# Mutating an antibody Fv against a nitrite reductase small subunit

The target was the small subunit of assimilatory nitrite reductase [NAD(P)H] from Nitrospirota, or possibly one domain of it.

Target sequence: MEGFLCVAKVEEIPPGQVKLVQVNERAIAVFNVDGRFHAIYNECPHEGGPLHKGRLKGHVVSCPWHDLAFDVRNGQGTDGGGYCVGSYDVRVEDGQIFVGGRRRV

Starting Fv, with the heavy and light chains each numbered sequentially: VH: EVQLVQSGAEVKKPGESLKISCKGSGYKSTFFLDGWVRQMPGEGLEWLGIIIFHKSSTKYSPSFQGQVTISVDKSINTAYLHWSSLKASDTAMYFCARKEMSPDAEEDTNDDDNPWGQGTLVTVSS VL: EIQMTQSPSTLSASVGDRVTITCRASQSIDRYLAWYQQKPGKAPKLLIYKASNLASGVPSRFSASGSGTEFTLTISGLQPDDFATYYCQQHFMAPYAFGQGTKVEIK

The predicted pose of the binder on its target:
């Protein structure tokens, strides 16, 4: 796939789980929510807190340092503060997860 | 252009309550932290805690946990530091400071627009 | 908690001198460190953010460097306005501790 990197096998990230991966020297968190994969930038706007260590509830991950929350599907903050992390294109082919470029939103 | 204006100096007795304020103006977003800093006479700066303004979510230094309360009134863009029972050891200068956060985590943002209030002197003596 | 240690505590210098103040973190804080200048009775003034970036309106004689655990603030060609106390503060993880301060005095 042009512009995509293979980052994991599907079985490495069971439903409800997350894996931190590297895509072109960026730390990306890949979440499995009910069999669908979503990729967001792992560093919270609040001092870089590691989102892959956060609590995932539904499609919402909360940063472990200051409880800022993000919708993993689009990287948007969920509390109306106007903040985000980047969200990334994800494709699954032949049991492998590929992450592409940052989505424009 | 962001400004923080603090309430005036206070002279109090041990056991009295006190609430001092820090009012902001000139900001363009609600994504900021309001922090409180103490400076005892002749001493250095001590971080007390912060409030995430839009969430009213607080974090305190362990040394101050349970001794003060940080709160906000969003309708007037004001943060507060509150003691339910003052001690003589609370005598100090208190500063508020605001850190505006980048809305996009992947953008390099200039965070040199971090205003401080002018300070509120609190004197607690019998 | 992350502890911040500044040195020296006091520094005597003359106008025109080059002075260097150091700040050490007890664990890596990446580049999330700020430097402040404070004069008696005044609020601290931001000089440096993210370890090395000069804040708006701060004279170019101020510079800073470092990452991880070791950081420096340098004043090249000390001016009368620079006699003050200087603090570092880590912005990596709460509690956002300050260093103890460095007082720069007239020799």
């Amino acid at each position: 796939m042009e512009g995509f990197l293979c980052v994991a096998k599907v079985e490495e990230i069971p439903p409800g789980q997350v894996k931190l991966v590297q895509v072109n020297e960026r730390a990306i968190a890949v979440f499995n929510v009910d069999g669908r994969f979503h990729a967001i930038y792992n560093e919270c706007p609040h001092e870089g807190g590691p989102l892959h260590k956060g609590r995932l509830k539904g499609h919402v991950v909360s940063c472990p340092w200051h409880d800022l929350a993000f919708d993993v599907r689009n990287g948007q903050g969920t509390d109306g503060g106007g903040y985000c992390v980047g969200s990334y294109d994800v494709r699954v082919e032949d049991g492998q997860i590929f992450v592409g470029g940052r989505r424009r939103v | 252009e962001v400004q923080l204006v603090q309430s005036g100096a206070e002279v109090k007795k041990p056991g009295e309550s006190l609430k001092i304020s820090c009012k902001g103006s000139g900001y363009k977003s609600t994504f900021f932290l309001d922090g409180w800093v103490r400076q005892m006479p002749g001493e250095g700066l001590e971080w007390l805690g912060i409030i995430i303004f839009h969430k009213s979510s607080t974090k305190y230094s362990p040394s101050f946990q349970g001794q003060v309360t940080i709160s906000v009134d969003k309708s007037i863009n004001t943060a507060y530091l509150h003691w339910s029972s003052l001690k003589a050891s609370d005598t100090a200068m208190y500063f508020c400071a605001r850190k505006e956060m980048s809305p996009d985590a992947e953008e390099d943002t200039n965070d040199d627009d971090n205003p401080w209030g002018q300070g509120t002197l609190v004197t607690v003596s019998s | 908690e992350i502890q911040m240690t500044q040195s020296p505590s006091t520094l005597s210098a003359s106008v025109g001198d080059r002075v260097t103040i150091t700040c050490r973190a007890s664990q890596s804080i990446d580049r999330y460190l700020a430097w402040y200048q404070q004069k008696p009775g005044k609020a601290p003034k931001l000089l440096i953010y993210k370890a090395s970036n000069l804040a708006s309106g701060v004279p170019s004689r101020f510079s800073a460097s470092g990452s991880g655990t070791e950081f420096t603030l340098t004043i090249s060609g000390l001016q009368p306005d620079d006699f003050a106390t200087y603090y570092c503060q880590q912005h990596f993880m709460a509690p956002y501790a300050f260093g103890q301060g460095t007082k720069v005095e007239i020799k």

Every structure and every effect on binding described here came from computation, and none from experiment.

## Heavy P103G and light Y96S

The first design combined P103G in CDR-H3 with Y96S in CDR-L3. The starting Fv had no reliable placement on the target, so neither heavy Pro103 nor light Tyr96 could be assigned a partner.

The pair was predicted to be neutral, and the starting Fv remained the incumbent. Freeing the backbone of one loop and removing an aromatic ring from another left the docking just as uncertain.

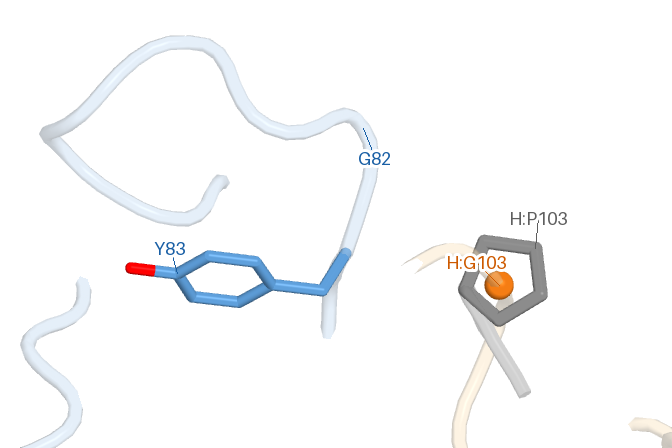
Heavy P103G with target Gly82 and Tyr83, showing the old side chain in gray, the new one in orange and the target's residues in blue. Only one of the repeated predictions is pictured each time, with dashes for its possible hydrogen bonds; some don't hold up in repeat predictions, and the text doesn't count them.

## Heavy S102R

S102R put a long, positively charged side chain into CDR-H3, in place of a serine with no dependable contacts.

Predicted affinity hardly moved, and the mutation was dropped. The model still could not settle on a binding mode, so there was no telling whether the arginine had found a partner.

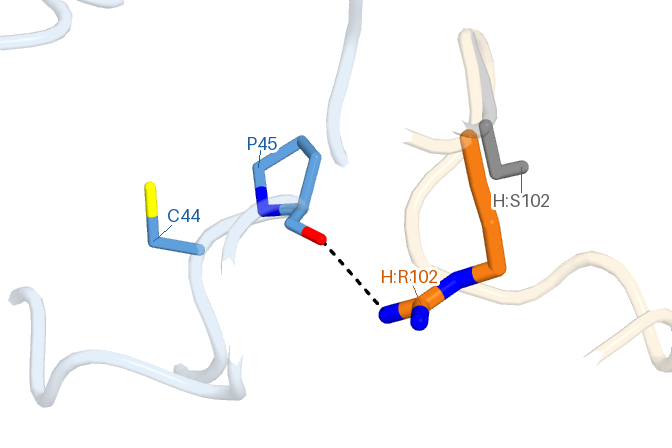
Heavy S102R with target Cys44 and Pro45.

## Heavy T30Y

In CDR-H1, T30Y exchanged a small, branched residue for a large aromatic one. Heavy Thr30 had no established partner on the target.

The design came out level with the incumbent in the prediction and was set aside. Tyrosine is common in antibody interfaces because it can both pack and hydrogen-bond, but here it did not produce a well-defined complex.

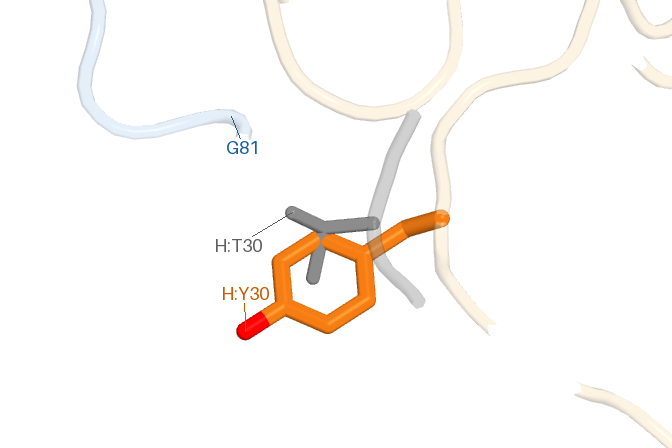
Heavy T30Y with target Gly81.

## Light A94G

A94G removed a methyl group from CDR-L3, allowing the backbone more freedom. Nothing could be said with confidence about what light Ala94 touched.

Predicted binding was essentially unchanged, and the alanine stayed. The position of the Fv on the target remained unresolved.

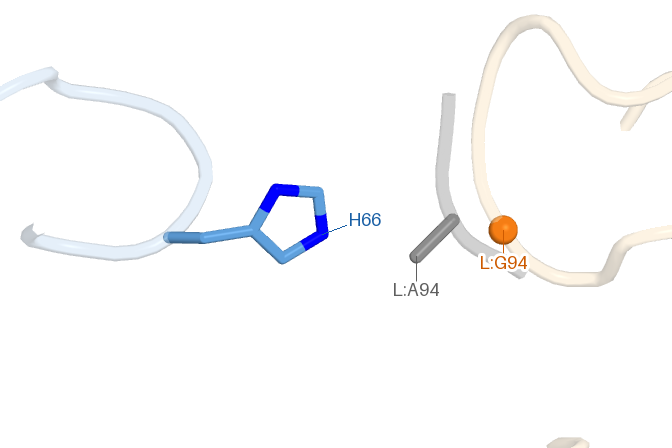
Light A94G with target His66.

## Heavy L33D

L33D replaced a hydrophobic side chain in CDR-H1 with an acidic one of similar size. With the incumbent still undocked, heavy Leu33 had no assignable contacts.

The mutation was predicted to strengthen binding greatly, and this design became the incumbent. The Fv now took up a well-defined position, with heavy Asp33 lying against target His46 and hydrogen-bonding to it. A carboxylate is a good partner for an imidazole NH, whereas a leucine side chain cannot accept a hydrogen bond. That polar pairing probably helped fix the Fv in one orientation.

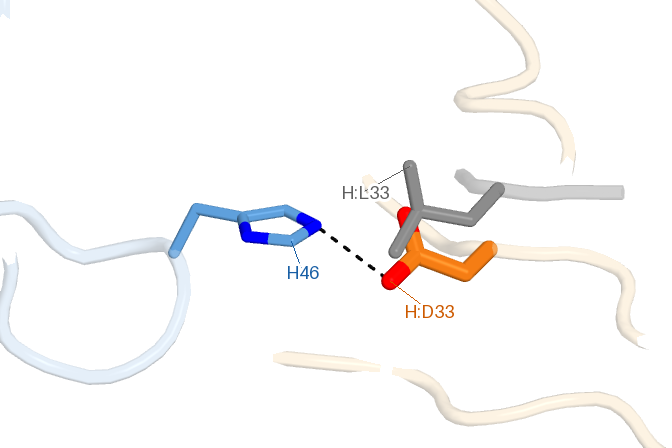
Heavy L33D with target His46.

## Heavy P103N and light H91L

This design paired P103N in CDR-H3 with H91L in CDR-L3. Heavy Pro103 had rested on target Tyr83 and made a main-chain hydrogen bond with target Cys84, while light His91 only grazed target Glu47.

Predicted affinity fell, and neither mutation was kept. Heavy Asn103 preserved the main-chain bond but lay against target Gly82 instead of Tyr83. Light Leu91 still just brushed target Glu47. Elsewhere, light Arg31 lost its salt bridge to target Glu43, and light Tyr32 came away from target Glu47. Either the lost contact with the tyrosine ring or the loosened light chain could have been responsible, and the two mutations could not be separated.

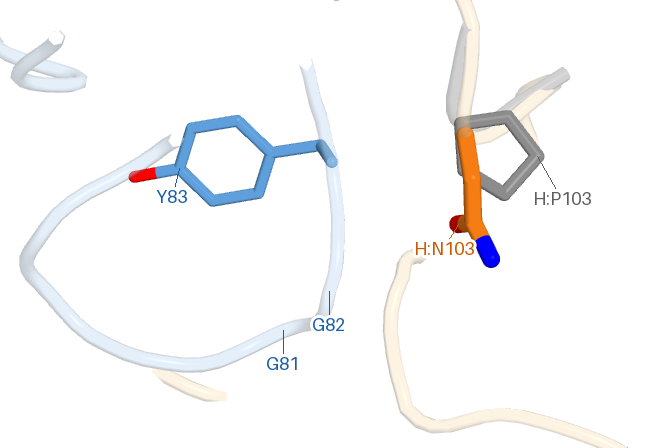
Heavy P103N with target Gly81, Gly82 and Tyr83.

## Heavy K55R

K55R kept a positive charge in CDR-H2 but changed its shape. Heavy Lys55 had formed a salt bridge with target Asp79, packed against that residue and target Leu68, and hydrogen-bonded to the backbone of target His66 and Asp67.

The arginine scored below the lysine in the prediction and was discarded. It retained the salt bridge and the contact with target Leu68, but lost the backbone hydrogen bonds and the packing on target Asp79. A new contact between heavy Glu106 and target Tyr88 did not compensate. The compact ammonium group of lysine apparently fitted among these acceptors in a way that a broad, flat guanidinium could not.

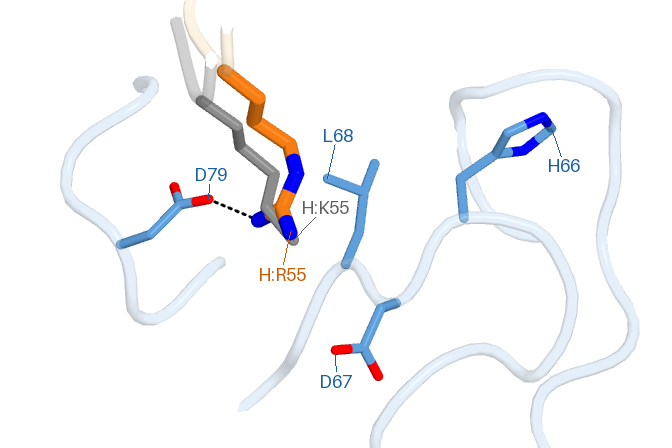
Heavy K55R with target His66, Asp67, Leu68 and Asp79.

## Heavy E106G

E106G removed a side chain from CDR-H3. Heavy Glu106 had made salt bridges with target Arg26 and Arg102, hydrogen-bonded to target Tyr88 and the backbone of target Gly86, and lain against target Tyr41.

Predicted affinity dropped sharply, so the glutamate was retained. With glycine there, the model no longer placed the Fv reliably at all. A cluster of arginines and hydrogen-bond donors is a natural site for a carboxylate, and this one seems to have anchored the complex. The extra flexibility of glycine may have added to the loss.

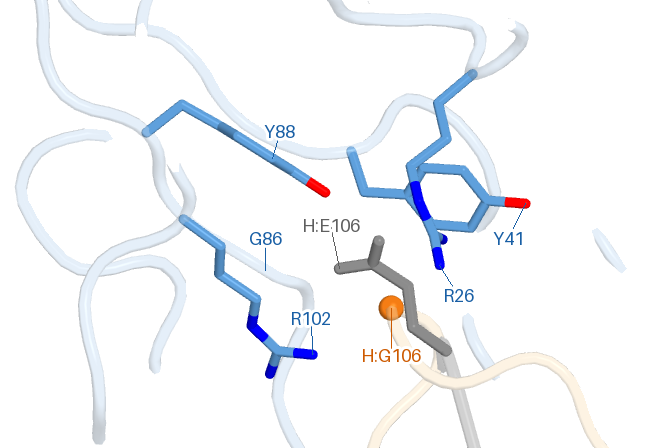
Heavy E106G with target Arg26, Tyr41, Gly86, Tyr88 and Arg102.

## Heavy P103K

P103K introduced a long, charged side chain into CDR-H3, where the proline had touched target Tyr83 and bonded through its backbone to target Cys84.

The mutation was predicted to be deleterious, and the incumbent stood. Heavy Lys103 kept both interactions and also reached target Gly82, so its own contacts did not explain the result. Heavy Phe31, however, lost its packing on target His46. That indirect change may have mattered, as may the cost of placing a charge where it gained no salt bridge.

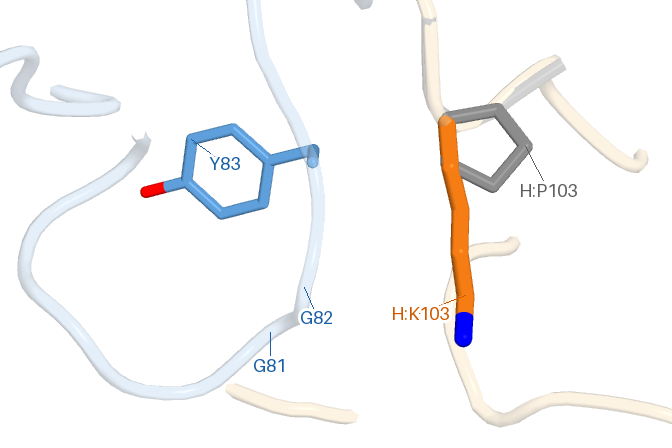
Heavy P103K with target Gly81, Gly82 and Tyr83.

## Heavy H54F

H54F swapped a polar ring in CDR-H2 for a larger, nonpolar one. Heavy His54 had hydrogen-bonded to target Asp79 and packed against target Gly81 and Tyr83.

Phenylalanine came out ahead in the prediction and was carried forward alongside heavy Asp33. It gave up the hydrogen bond but lay across target Asp79, Gly80, Gly81 and Tyr83, and heavy Glu106 gained packing on target Tyr88. Glycines leave their backbone exposed, offering a flat surface for an aromatic ring. Covering that surface was probably worth more than the hydrogen bond.

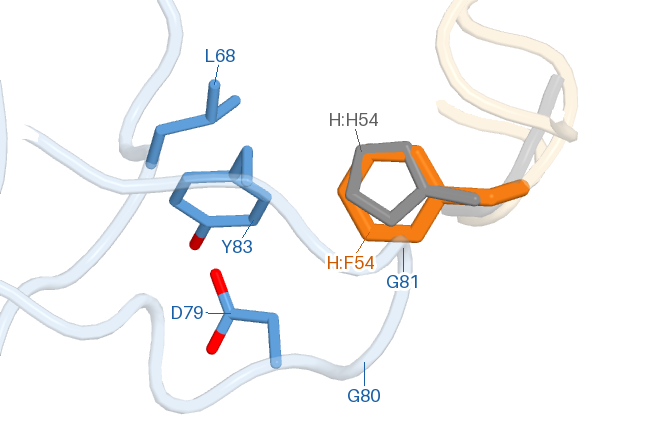
Heavy H54F with target Leu68, Asp79, Gly80, Gly81 and Tyr83.

## Heavy D33H

D33H exchanged the CDR-H1 carboxylate for an imidazole. Heavy Asp33 had packed on target His46 and hydrogen-bonded to it, while sitting close to the like charge of target Glu47.

The change was predicted to weaken binding and was not adopted. Heavy His33 still hydrogen-bonded to target His46 and removed the close approach of negative charges, but it no longer packed against that histidine. A snug fit with a short, charged acceptor seems to have outweighed any repulsion from target Glu47.

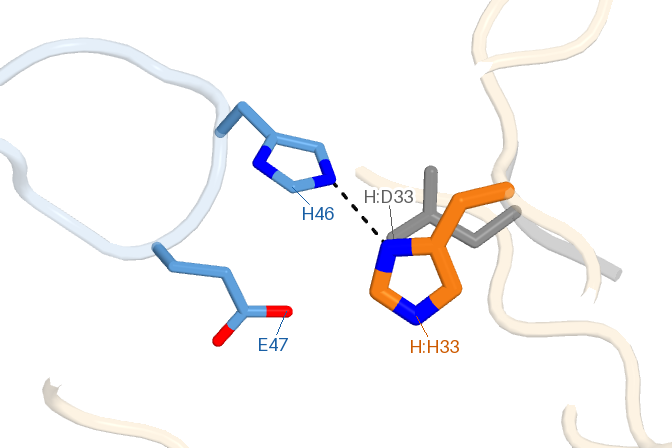
Heavy D33H with target His46 and Glu47.

## Light F92M

In CDR-L3, F92M replaced an aromatic ring with a flexible thioether. Light Phe92 had rested against target Trp65.

The two versions scored about alike in the prediction, so the phenylalanine stayed. Light Met92 packed on the same tryptophan, suggesting that nonpolar contact was enough here and that a ring offered no special advantage.

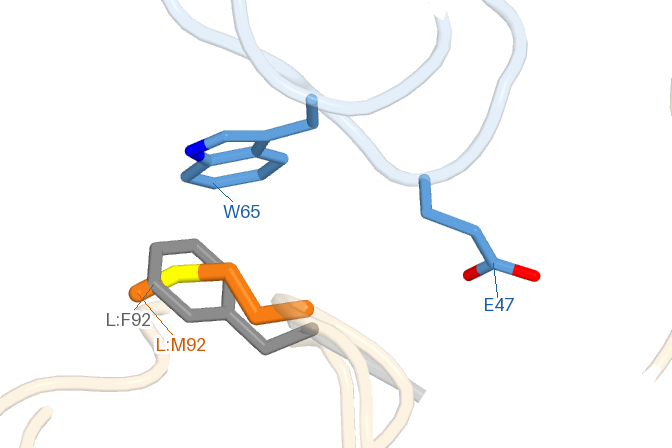
Light F92M with target Glu47 and Trp65.

## Heavy P103L and light M93I

This design combined P103L in CDR-H3 with M93I in CDR-L3. Heavy Pro103 had packed on target Tyr83 and made its main-chain bond with target Cys84, and light Met93 had lain against target Trp65.

Predicted affinity rose, and both mutations joined the incumbent. Heavy Leu103 kept the proline's interactions and added target Gly82, while light Ile93 stayed on target Trp65. Lysine at heavy 103 had touched the same residues and fared worse, which hints that this surface preferred a nonpolar side chain. Neither mutation was tried alone, however, so the gain could have come from either or both.

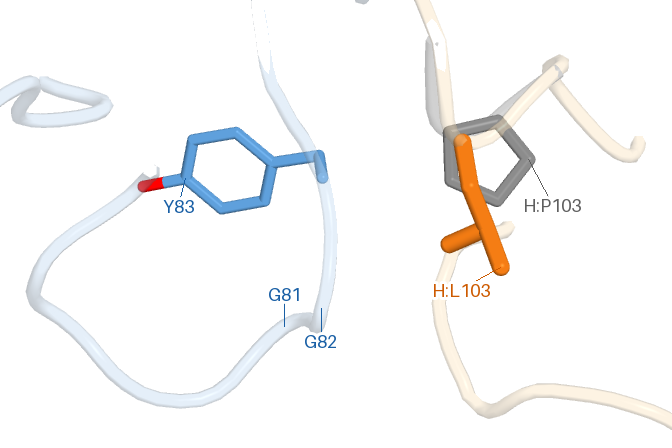
Heavy P103L with target Gly81, Gly82 and Tyr83.

## Heavy D33S and heavy F54H

Here D33S shortened the CDR-H1 side chain and F54H restored the original histidine in CDR-H2. Heavy Asp33 had been packed against and hydrogen-bonded to target His46, near target Glu47. Heavy Phe54 had covered target Asp79, Gly80, Gly81 and Tyr83.

The design came out far behind in the prediction, leaving the incumbent unchanged. Heavy Ser33 scarcely reached target His46, and heavy Phe31 also lost contact with it. Heavy His54 regained its hydrogen bond to target Asp79 but packed only on target Gly81 and Tyr83. Histidine had already been the poorer choice at that position, and the size of this drop suggested that letting go of target His46 added to the cost.

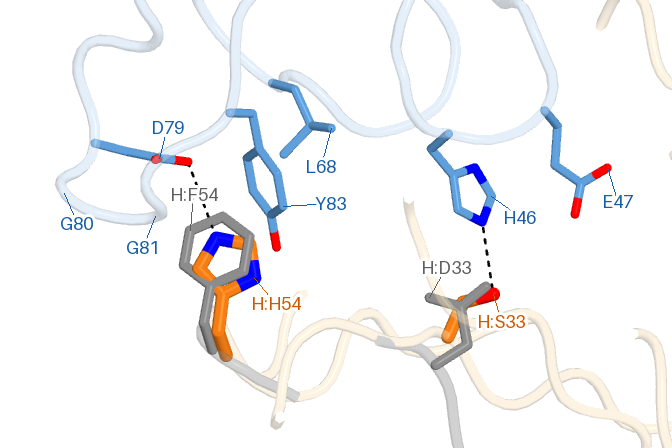
Heavy F54H and heavy D33S with target His46, Glu47, Leu68, Asp79, Gly80, Gly81 and Tyr83.

## Heavy F31M

F31M replaced a ring in CDR-H1 with a slimmer, flexible side chain. Heavy Phe31 had nestled among target Pro45, His46, Leu68 and Tyr83.

The mutation was predicted to weaken binding substantially and was rejected. Heavy Met31 touched only target Gly81 and Tyr83. Other contacts went too: heavy Phe54 with target Gly80, heavy Lys59 with target His66, and heavy Leu103 with target Gly82. The ring probably filled a pocket between target loops and helped seat all three heavy CDRs. The swap tolerated at light 92 was thus costly where the ring had partners on several sides.

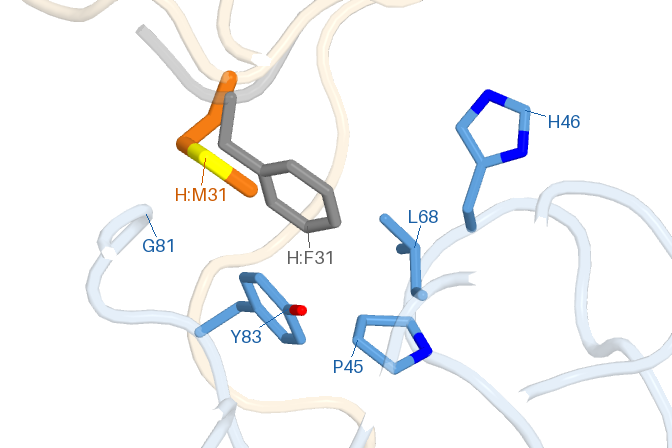
Heavy F31M with target Pro45, His46, Leu68, Gly81 and Tyr83.

## The best design and what the target wants

The best design carried heavy L33D, H54F and P103L together with light M93I. It scored far above the starting Fv in the prediction, with a confidently modelled interface.

Final Fv: VH: EVQLVQSGAEVKKPGESLKISCKGSGYKSTFFDDGWVRQMPGEGLEWLGIIIFFKSSTKYSPSFQGQVTISVDKSINTAYLHWSSLKASDTAMYFCARKEMSLDAEEDTNDDDNPWGQGTLVTVSS VL: EIQMTQSPSTLSASVGDRVTITCRASQSIDRYLAWYQQKPGKAPKLLIYKASNLASGVPSRFSASGSGTEFTLTISGLQPDDFATYYCQQHFIAPYAFGQGTKVEIK

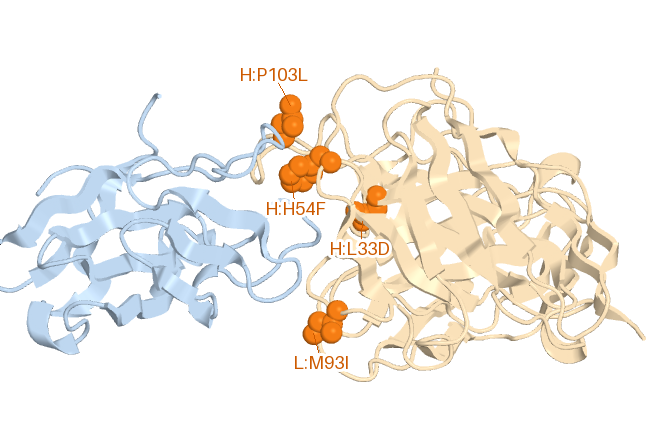
The final complex, with the target in pale blue, the Fv in pale orange and the side chains that differ from the start as orange spheres.

The predictions favored an interface carried mainly by the heavy chain, with aspartate at heavy 33 for target His46 and glutamate at heavy 106 for target Arg26 and Arg102. They favored phenylalanine at heavy 31 for the pocket beside target Pro45 and Leu68, and at heavy 54 for the flat stretch around target Gly80 and Gly81. At heavy 55, lysine best combined a salt bridge to target Asp79 with hydrogen bonding to nearby backbone.

More tentatively, they favored a nonpolar residue at heavy 103 against target Tyr83, and hydrophobic side chains at light 92 and 93 against target Trp65. The model also placed salt bridges from heavy Lys99 to target Glu47, heavy Asp104 to target Arg102, and light Arg31 to target Glu43, though none of those residues was varied.

The predictions argued most strongly against removing the carboxylate at heavy 106 or the ring at heavy 31. They also disfavored leucine, histidine and probably serine at heavy 33, histidine at heavy 54, arginine at heavy 55 and lysine at heavy 103.